The target was a bacterial DUF4364 family protein.

Target sequence: MIIPNKVVSYKESIIFKMLKIISLKSERRISINDLYKKVSKFYDSIDEFIYSLDTLYLLNCIDVDFDKGEVIYANRD

Starting nanobody, numbered sequentially along the chain as shown: QLQLVESGGGLVQAGGSMRLSCAASRNLSYYLVGWHRQAPGKQRELVAKIYFVMTEYADSVKGRFTISRDNTKNTVYLQMNSLKVEDTAVYYCAATHVDTGETYWGQGTQVTVSS

A model of the two together, with the target as the first chain:
């Protein structure tokens, strides 16, 4: 009988927070400032928010235009 | 390659106010910028950090200090109000590139709060 390991809740919490960013994909393009205003209540720190953006970028869910300070959601095909 | 220059430090009486500036040689949009301080005989500690409009503060300075940025001047500010003797330290500006993790430090500016 294999005893399952306890799920790492921190990682699951981060995934749920990333989904809050994805929920705004209908805006197609949103400033980082406006994005944060809409999702900040779900985040405990700036570092978590930056980590969520980096992860979504690596997953090809978003691009970040740092010069304009904007997040661009990827199109679904 | 990012250069940071702190200014605005000096001597101030307890209860007074002071504003520190951190001028950057480049646009700070790629950076998480923070103010740190090191009092004599103590470890360097984070005071405040800013990324776009997002700010965080150490508990010891909440309600008294405000971090802000002016992107047109590539400058981050630390407004320090209701200063206490315990705020006496060398204050350092630091910027961490959010993609690479590279951190750049200024040379520091002395803040001395007299009773």
């Amino acid at each position: 009988m294999i005893i399952p390991n306890k799920v790492v809740s921190y990682k699951e919490s981060i995934i749920f927070k990333m989904l809050k960013i994805i929920s705004l994909k209908s805006e197609r393009r949103i400033s980082i400032n406006d994005l944060y205003k809409k999702v900040s209540k779900f985040y405990d720190s700036i570092d978590e928010f930056i980590y969520s953006l980096d992860t979504l970028y690596l997953l090809n869910c978003i691009d970040v235009d740092f010069d304009k300070g904007e997040v661009i959601y990827a199109n679904r095909d | 390659q990012l250069q940071l220059v702190e200014s605005g430090g000096g001597l101030v009486q307890a209860g007074g106010s002071m504003r520190l500036s951190c001028a950057a040689s480049r646009n700070l949009s790629y950076y998480l910028v923070g103010w740190h301080r090191q009092a004599p005989g103590k470890q360097r500690e984070l005071v405040a950090k800013i990324y776009f409009v997002m700010t965080e503060y150490a508990d010891s300075v909440k309600g008294r200090f405000t971090i802000s940025r002016d992107n047109t001047k590539n400058t981050v500010y630390l407004q320090m109000n209701s200063l206490k003797v315990e705020d006496t330290a060398v204050y350092y500006c630091a910027a961490t590139h959010v993609d690479t993790g590279e951190t750049y430090w200024g040379q520091g500016t002395q803040v001395t709060v007299s009773s």

All structures and binding effects described here came from computation, not from measurement.

The first step was Y51L, in the binder's CDR2, where Tyr51 rested against the target's helical residues Ile46 and Ile50. Scored against the target, the variant showed a large loss in predicted affinity, and the starting design remained the incumbent. The leucine variant could not be placed reliably, so its contacts were unknown. Leucine is hydrophobic too, which suggested that the two isoleucines needed the reach or flat face of an aromatic ring.

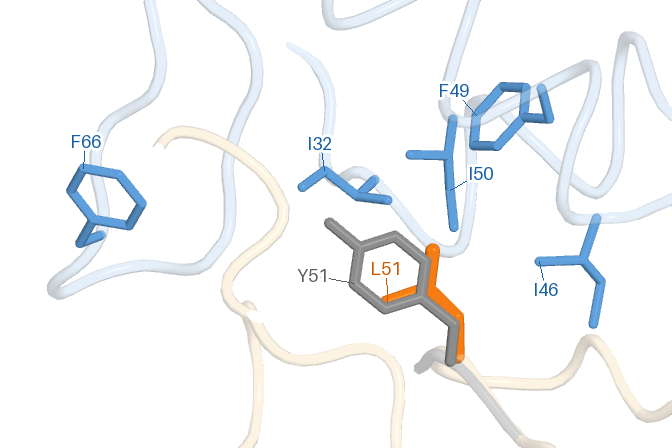
Y51L, with the old side chain in gray, the new one in orange, and the target's Ile46, Phe49, Ile50 and nearby residues in blue. Only one of the repeated predictions is pictured each time, with dashes for its possible hydrogen bonds; the text counts only contacts that most of the models share.

The next replacement, Y30W, fell in CDR1, where the binder's Tyr30 lay against the target's Phe66. With tryptophan in place, the binder was predicted to hold the target more loosely, and the change was dropped. No dependable model of the complex emerged. The two fused rings of tryptophan may have been too bulky for the space beside Phe66.

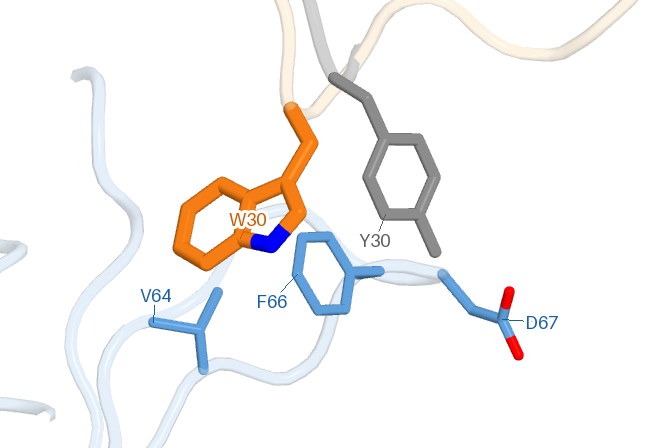
Y30W beside the target's Val64, Phe66 and Asp67.

Y51M and E56N were then made together. The binder's Tyr51 had touched the target's Ile46 and Ile50, while its Glu56 had leaned on Ser45 and Ile46 and formed a hydrogen bond to the backbone of Ile46. Of the incumbent and the double variant, the better predicted binder was the incumbent, by a wide margin. The variant had no well-defined binding position. Losing the ring, disturbing the hydrogen bond with a shorter side chain, or both could have been responsible, and this step could not separate them.

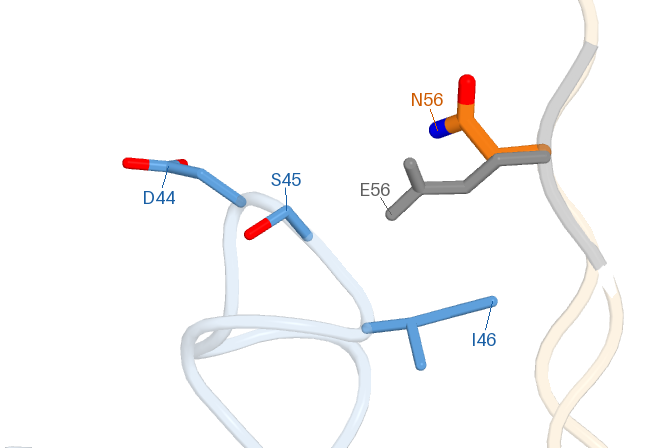
E56N near the target's Asp44, Ser45 and Ile46, with the variant laid onto the earlier design's pose.

F52Y added a hydroxyl to the binder's Phe52, a CDR2 residue whose ring sat against the target's Ile32 and Gly69. Here the replacement raised predicted binding, and the variant became the incumbent. Tyr52 kept both contacts and also touched the target's Asn33. Tyrosine probably suited the site because it preserved the aromatic packing while offering a polar tip to partly polar surroundings.

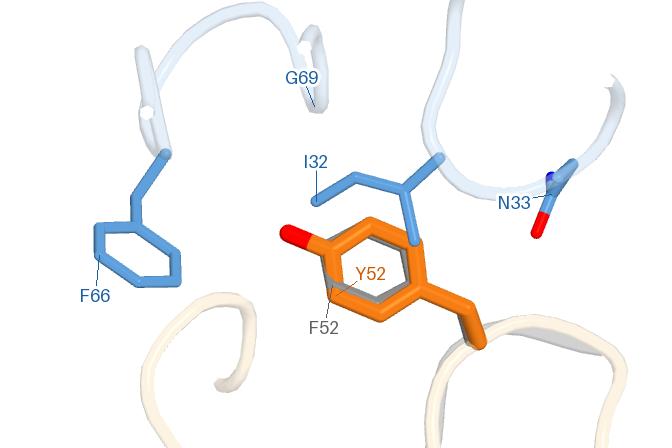
F52Y among the target's Ile32, Asn33, Phe66 and Gly69.

Y51F removed the hydroxyl from the binder's Tyr51, the ring lying on the target's Ile46 and Ile50. It seemed to enhance computed affinity, and it was carried forward with F52Y. Phe51 touched the same two isoleucines, and the neighboring Tyr52 gained both packing against the target's Phe66 and a hydrogen bond to its backbone. The benefit may therefore have come from the way the loop settled, with a ring still covering the hydrophobic patch.

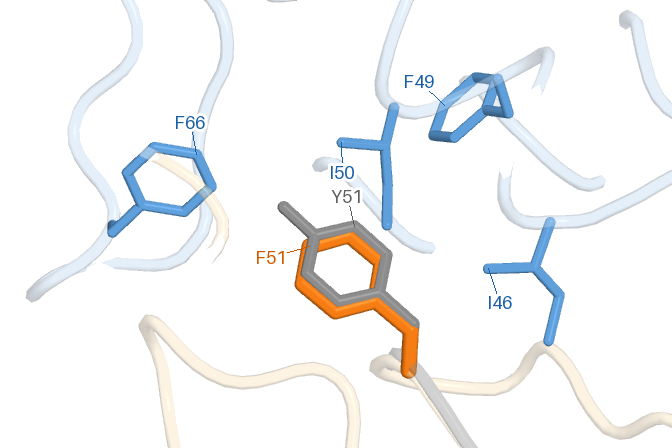
Y51F facing the target's Ile46, Phe49, Ile50 and Phe66.

Y52V put a small branched side chain in place of the binder's Tyr52, which by then touched the target's Ile32, Asn33, Phe66 and Gly69 and was hydrogen-bonded to the Phe66 backbone. In terms of predicted binding, this was a long way back from the incumbent, which was kept. The model gave no trustworthy arrangement of the two proteins. Valine presumably could not span the surface that the ring had covered, and its side chain could not form the hydrogen bond.

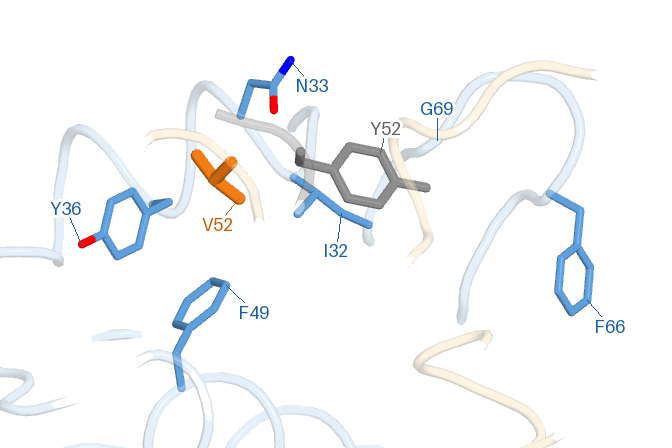
Y52V with the target's Ile32, Asn33, Tyr36, Phe49, Phe66 and Gly69.

E56H changed the binder's Glu56, which lay against the target's Ser45 and Ile46 and bonded to the Ile46 backbone, but also sat near the like charge of Asp47. Evaluated against the target, the variant showed a loss in predicted affinity and was set aside. His56 only grazed Ile46, and the hydrogen bond was gone. Any relief from charge repulsion was apparently worth less than the fit of glutamate, whose carboxylate is a good partner for a backbone amide.

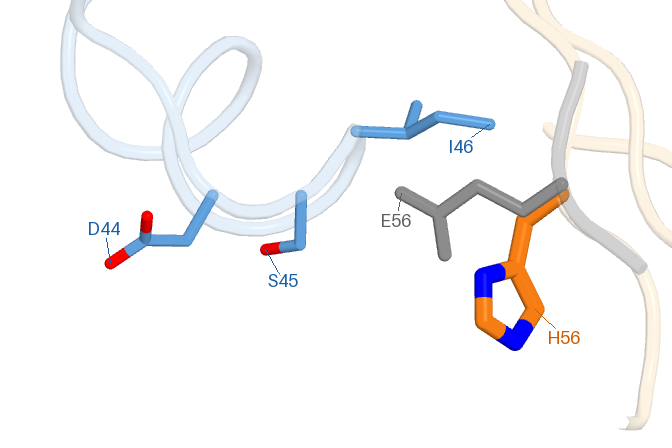
E56H next to the target's Asp44, Ser45 and Ile46.

V53E replaced the binder's Val53, a CDR2 residue that touched the target's Asn33 and hydrogen-bonded to it through its own backbone. Once glutamate was introduced, the binder was predicted to grip the target more tightly, and this variant became the incumbent. Glu53 made the same contacts as valine, so the contacts did not explain the gain. A polar side chain may simply have been more at home beside the asparagine.

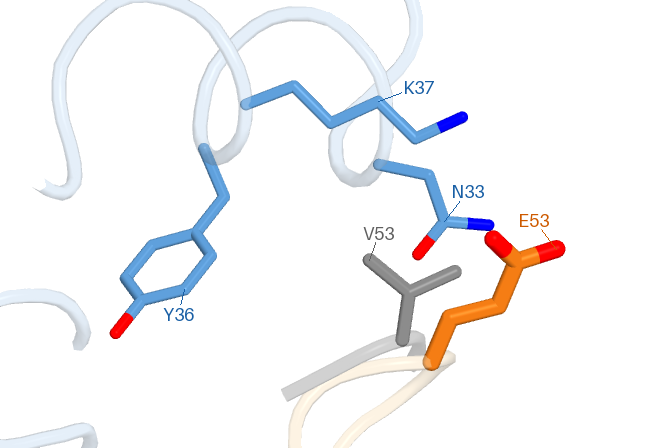
V53E alongside the target's Asn33, Tyr36 and Lys37.

E56I placed a hydrophobic residue where the binder's Glu56 met the target's Ser45 and Ile46 and bonded to the backbone. Between the incumbent and this variant, the prediction strongly favored the incumbent. The variant could not be positioned on the target with any certainty. An isoleucine side chain cannot accept a hydrogen bond, and hydrophobic bulk near the target's Ile46 was evidently no substitute.

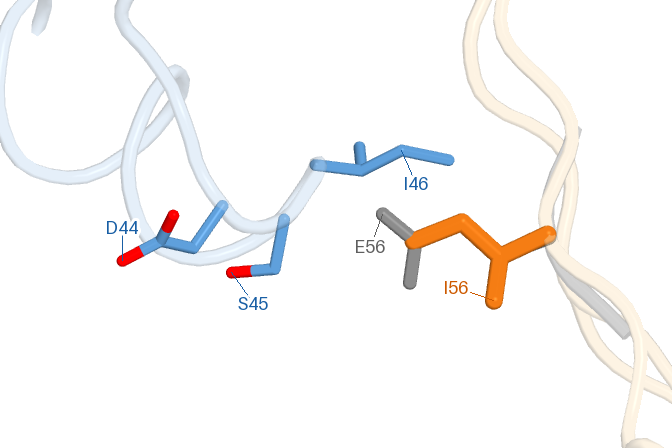
E56I and the target's Asp44, Ser45 and Ile46.

E56V tried a smaller branched residue in place of the same glutamate, with its hold on the target's Ser45 and Ile46. Here the replacement sharply lowered predicted binding, so Glu56 stayed. Again there was no reliable complex to inspect. Taken with histidine and isoleucine, valine suggested that this position depended on a hydrogen-bond acceptor of the right reach and geometry.

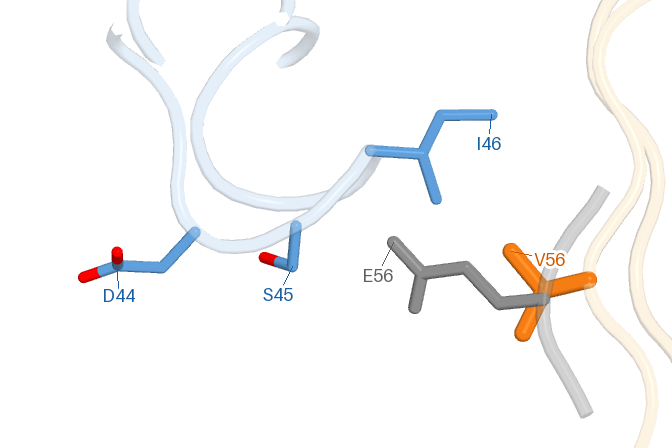
E56V close to the target's Asp44, Ser45 and Ile46.

M54Q exchanged the binder's Met54, in CDR2, for a polar residue of similar length. The methionine had nestled against the target's Tyr36, Ile46 and Phe49. The replacement seemed to diminish modeled affinity and was not kept. Gln54 still reached Tyr36 and Ile46 but lost Phe49, while the binder's Glu53 picked up another hydrogen bond to the target's Asn33. An amide was probably a poorer match than methionine for this largely nonpolar cluster, and the added bond did not make up the difference.

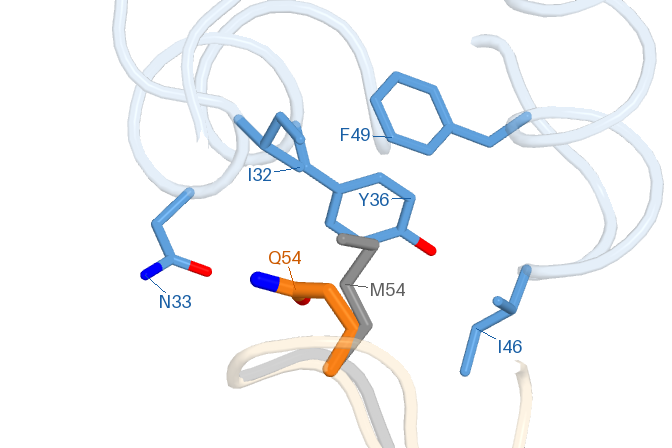
M54Q amid the target's Ile32, Asn33, Tyr36, Ile46 and Phe49.

G101R gave a long, positively charged side chain to the binder's Gly101, a CDR3 residue with no consistent contact on the target. For predicted binding, it was neither a clear gain nor a clear loss, and the incumbent stood. Arg101 did form a salt bridge with the target's Asp54. The cost of ordering and partly dehydrating the arginine, or of losing glycine's flexibility, may have offset that attraction.

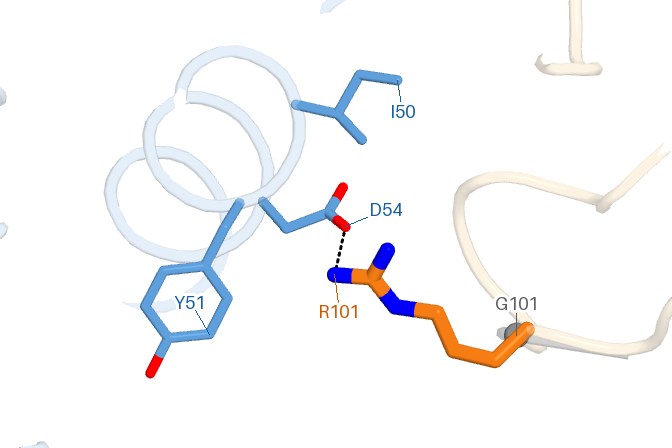
G101R with the target's Ile50, Tyr51 and Asp54.

T100V swapped a hydroxyl for a methyl group on the binder's Thr100, which likewise made no lasting contact with the target. When scored, the variant showed essentially no change in predicted affinity, and threonine was retained. Val100 did not engage the target either. The position probably lay too far outside the interface for so small a change to matter.

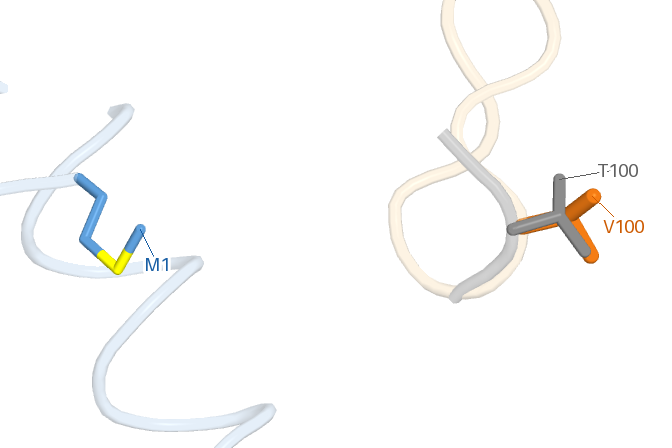
T100V shown with the target's Met1.

Y30P and D99R came in one step. In CDR1 the binder's Tyr30 had rested on the target's Phe66, and in CDR3 its Asp99 had sat close to the target's Asp54, another negative charge. With both replacements made, the binder was expected to bind more tightly, and the pair entered the incumbent. Pro30 still touched Phe66, while Arg99 formed a salt bridge with Asp54 and lay against the target's Tyr57 and Phe66. Turning repulsion into attraction was a plausible contribution, as was a stiffening of CDR1 by proline. Neither replacement was tried alone, so the credit belonged to the pair.

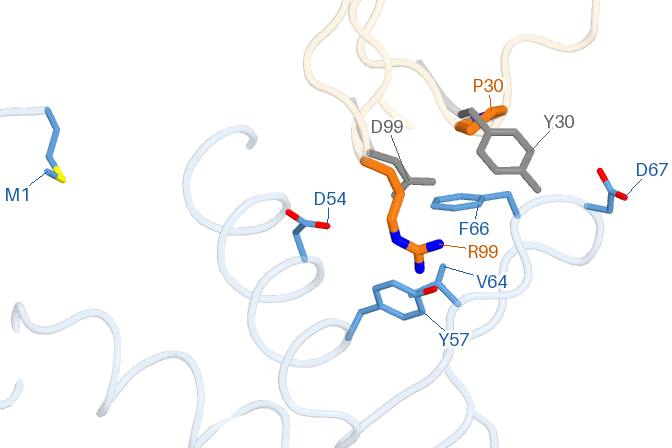
D99R and Y30P with target residues including Asp54, Tyr57, Val64 and Phe66.

F51Y restored the hydroxyl to the binder's Phe51, which was in contact with the target's Ile46 and Ile50. Of the incumbent and the variant, neither was clearly the better predicted binder, so phenylalanine stayed. Tyr51 touched Ile50 but no longer Ile46. Since the opposite replacement had helped earlier, the advantage of phenylalanine appeared to depend on the rest of the binder, and in this background either ring served.

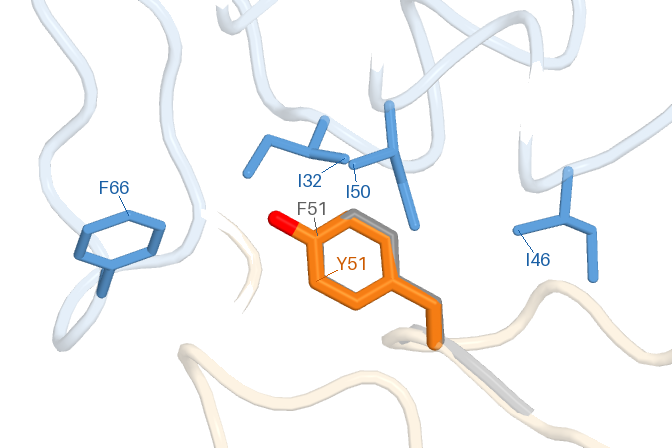
F51Y opposite the target's Ile32, Ile46, Ile50 and Phe66.

Y52V was then applied to the newer incumbent, in which the binder's Tyr52 lay against the target's Ile32, Phe66 and Gly69 and bonded to the Phe66 backbone. Here it greatly lowered predicted binding and was rejected. This time the complex could be modeled, and Val52 retained only the contact with Ile32. That supported the earlier inference that valine was too short, and the replacements adopted in between did not compensate.

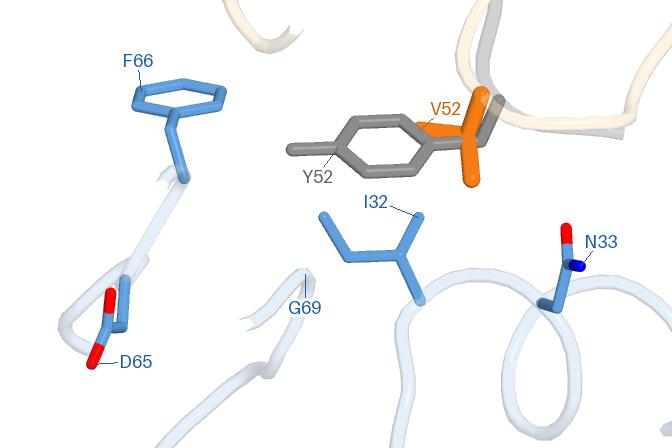
Y52V near the target's Ile32, Asn33, Asp65, Phe66 and Gly69.

E53D shortened the binder's Glu53 by one carbon. In the incumbent, that residue touched the target's Asn33 and hydrogen-bonded to it through both backbone and side chain. The replacement seemed to leave computed affinity intact, and glutamate was kept. Asp53 made all the same contacts, which suggested that either acidic side chain could partner Asn33 despite the difference in length.

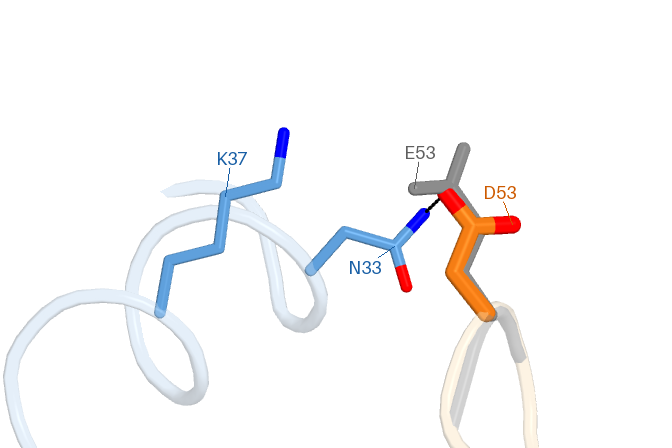
E53D beside the target's Asn33 and Lys37.

The best design overall carried Y30P, Y51F, F52Y, V53E and D99R. It was predicted to bind far better than the starting nanobody, and its interface was modeled with confidence.

Final sequence: QLQLVESGGGLVQAGGSMRLSCAASRNLSPYLVGWHRQAPGKQRELVAKIFYEMTEYADSVKGRFTISRDNTKNTVYLQMNSLKVEDTAVYYCAATHVRTGETYWGQGTQVTVSS

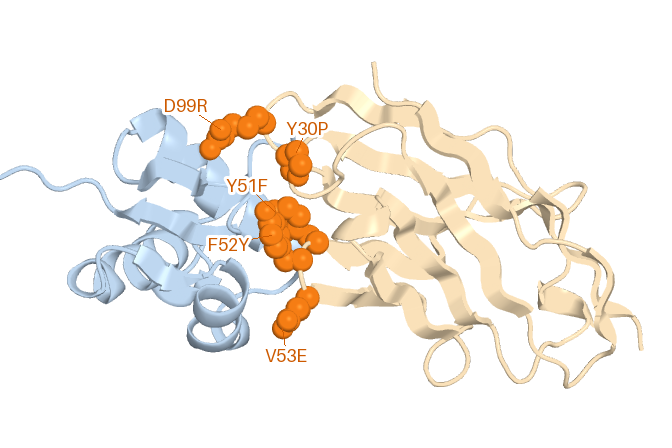
The whole final complex, with the target in pale blue, the binder in pale orange, and the side chains that differ from the start as orange spheres.

The predictions favored a binder whose CDR2 carried most of the interface. Position 51 did best with an aromatic ring over the target's Ile46 and Ile50, with phenylalanine matching or beating tyrosine. Position 52 preferred tyrosine, which covered the target's Ile32, Phe66 and Gly69 and bonded to the Phe66 backbone. Either acidic residue suited position 53, beside the target's Asn33, and methionine suited position 54, against the target's Tyr36, Ile46 and Phe49. At position 56, glutamate bonded to the target's Ile46 backbone outperformed every alternative tried, despite the nearby Asp47.

Outside that loop, the predictions favored the combination of proline at 30, on the target's Phe66, and arginine at 99, paired with the target's Asp54. Several other contacts were present in the final model but were never varied: the binder's Lys49 formed a salt bridge with the target's Asp47, its Leu32 and Val98 touched Ile50, and its Ser29 and Val98 touched Phe66. The choices to avoid, on these predictions, were leucine at 51, valine at 52, glutamine at 54, tryptophan at 30, and histidine, isoleucine or valine at 56. The replacements tried at 100 and 101 offered no clear predicted benefit, even when one added a salt bridge.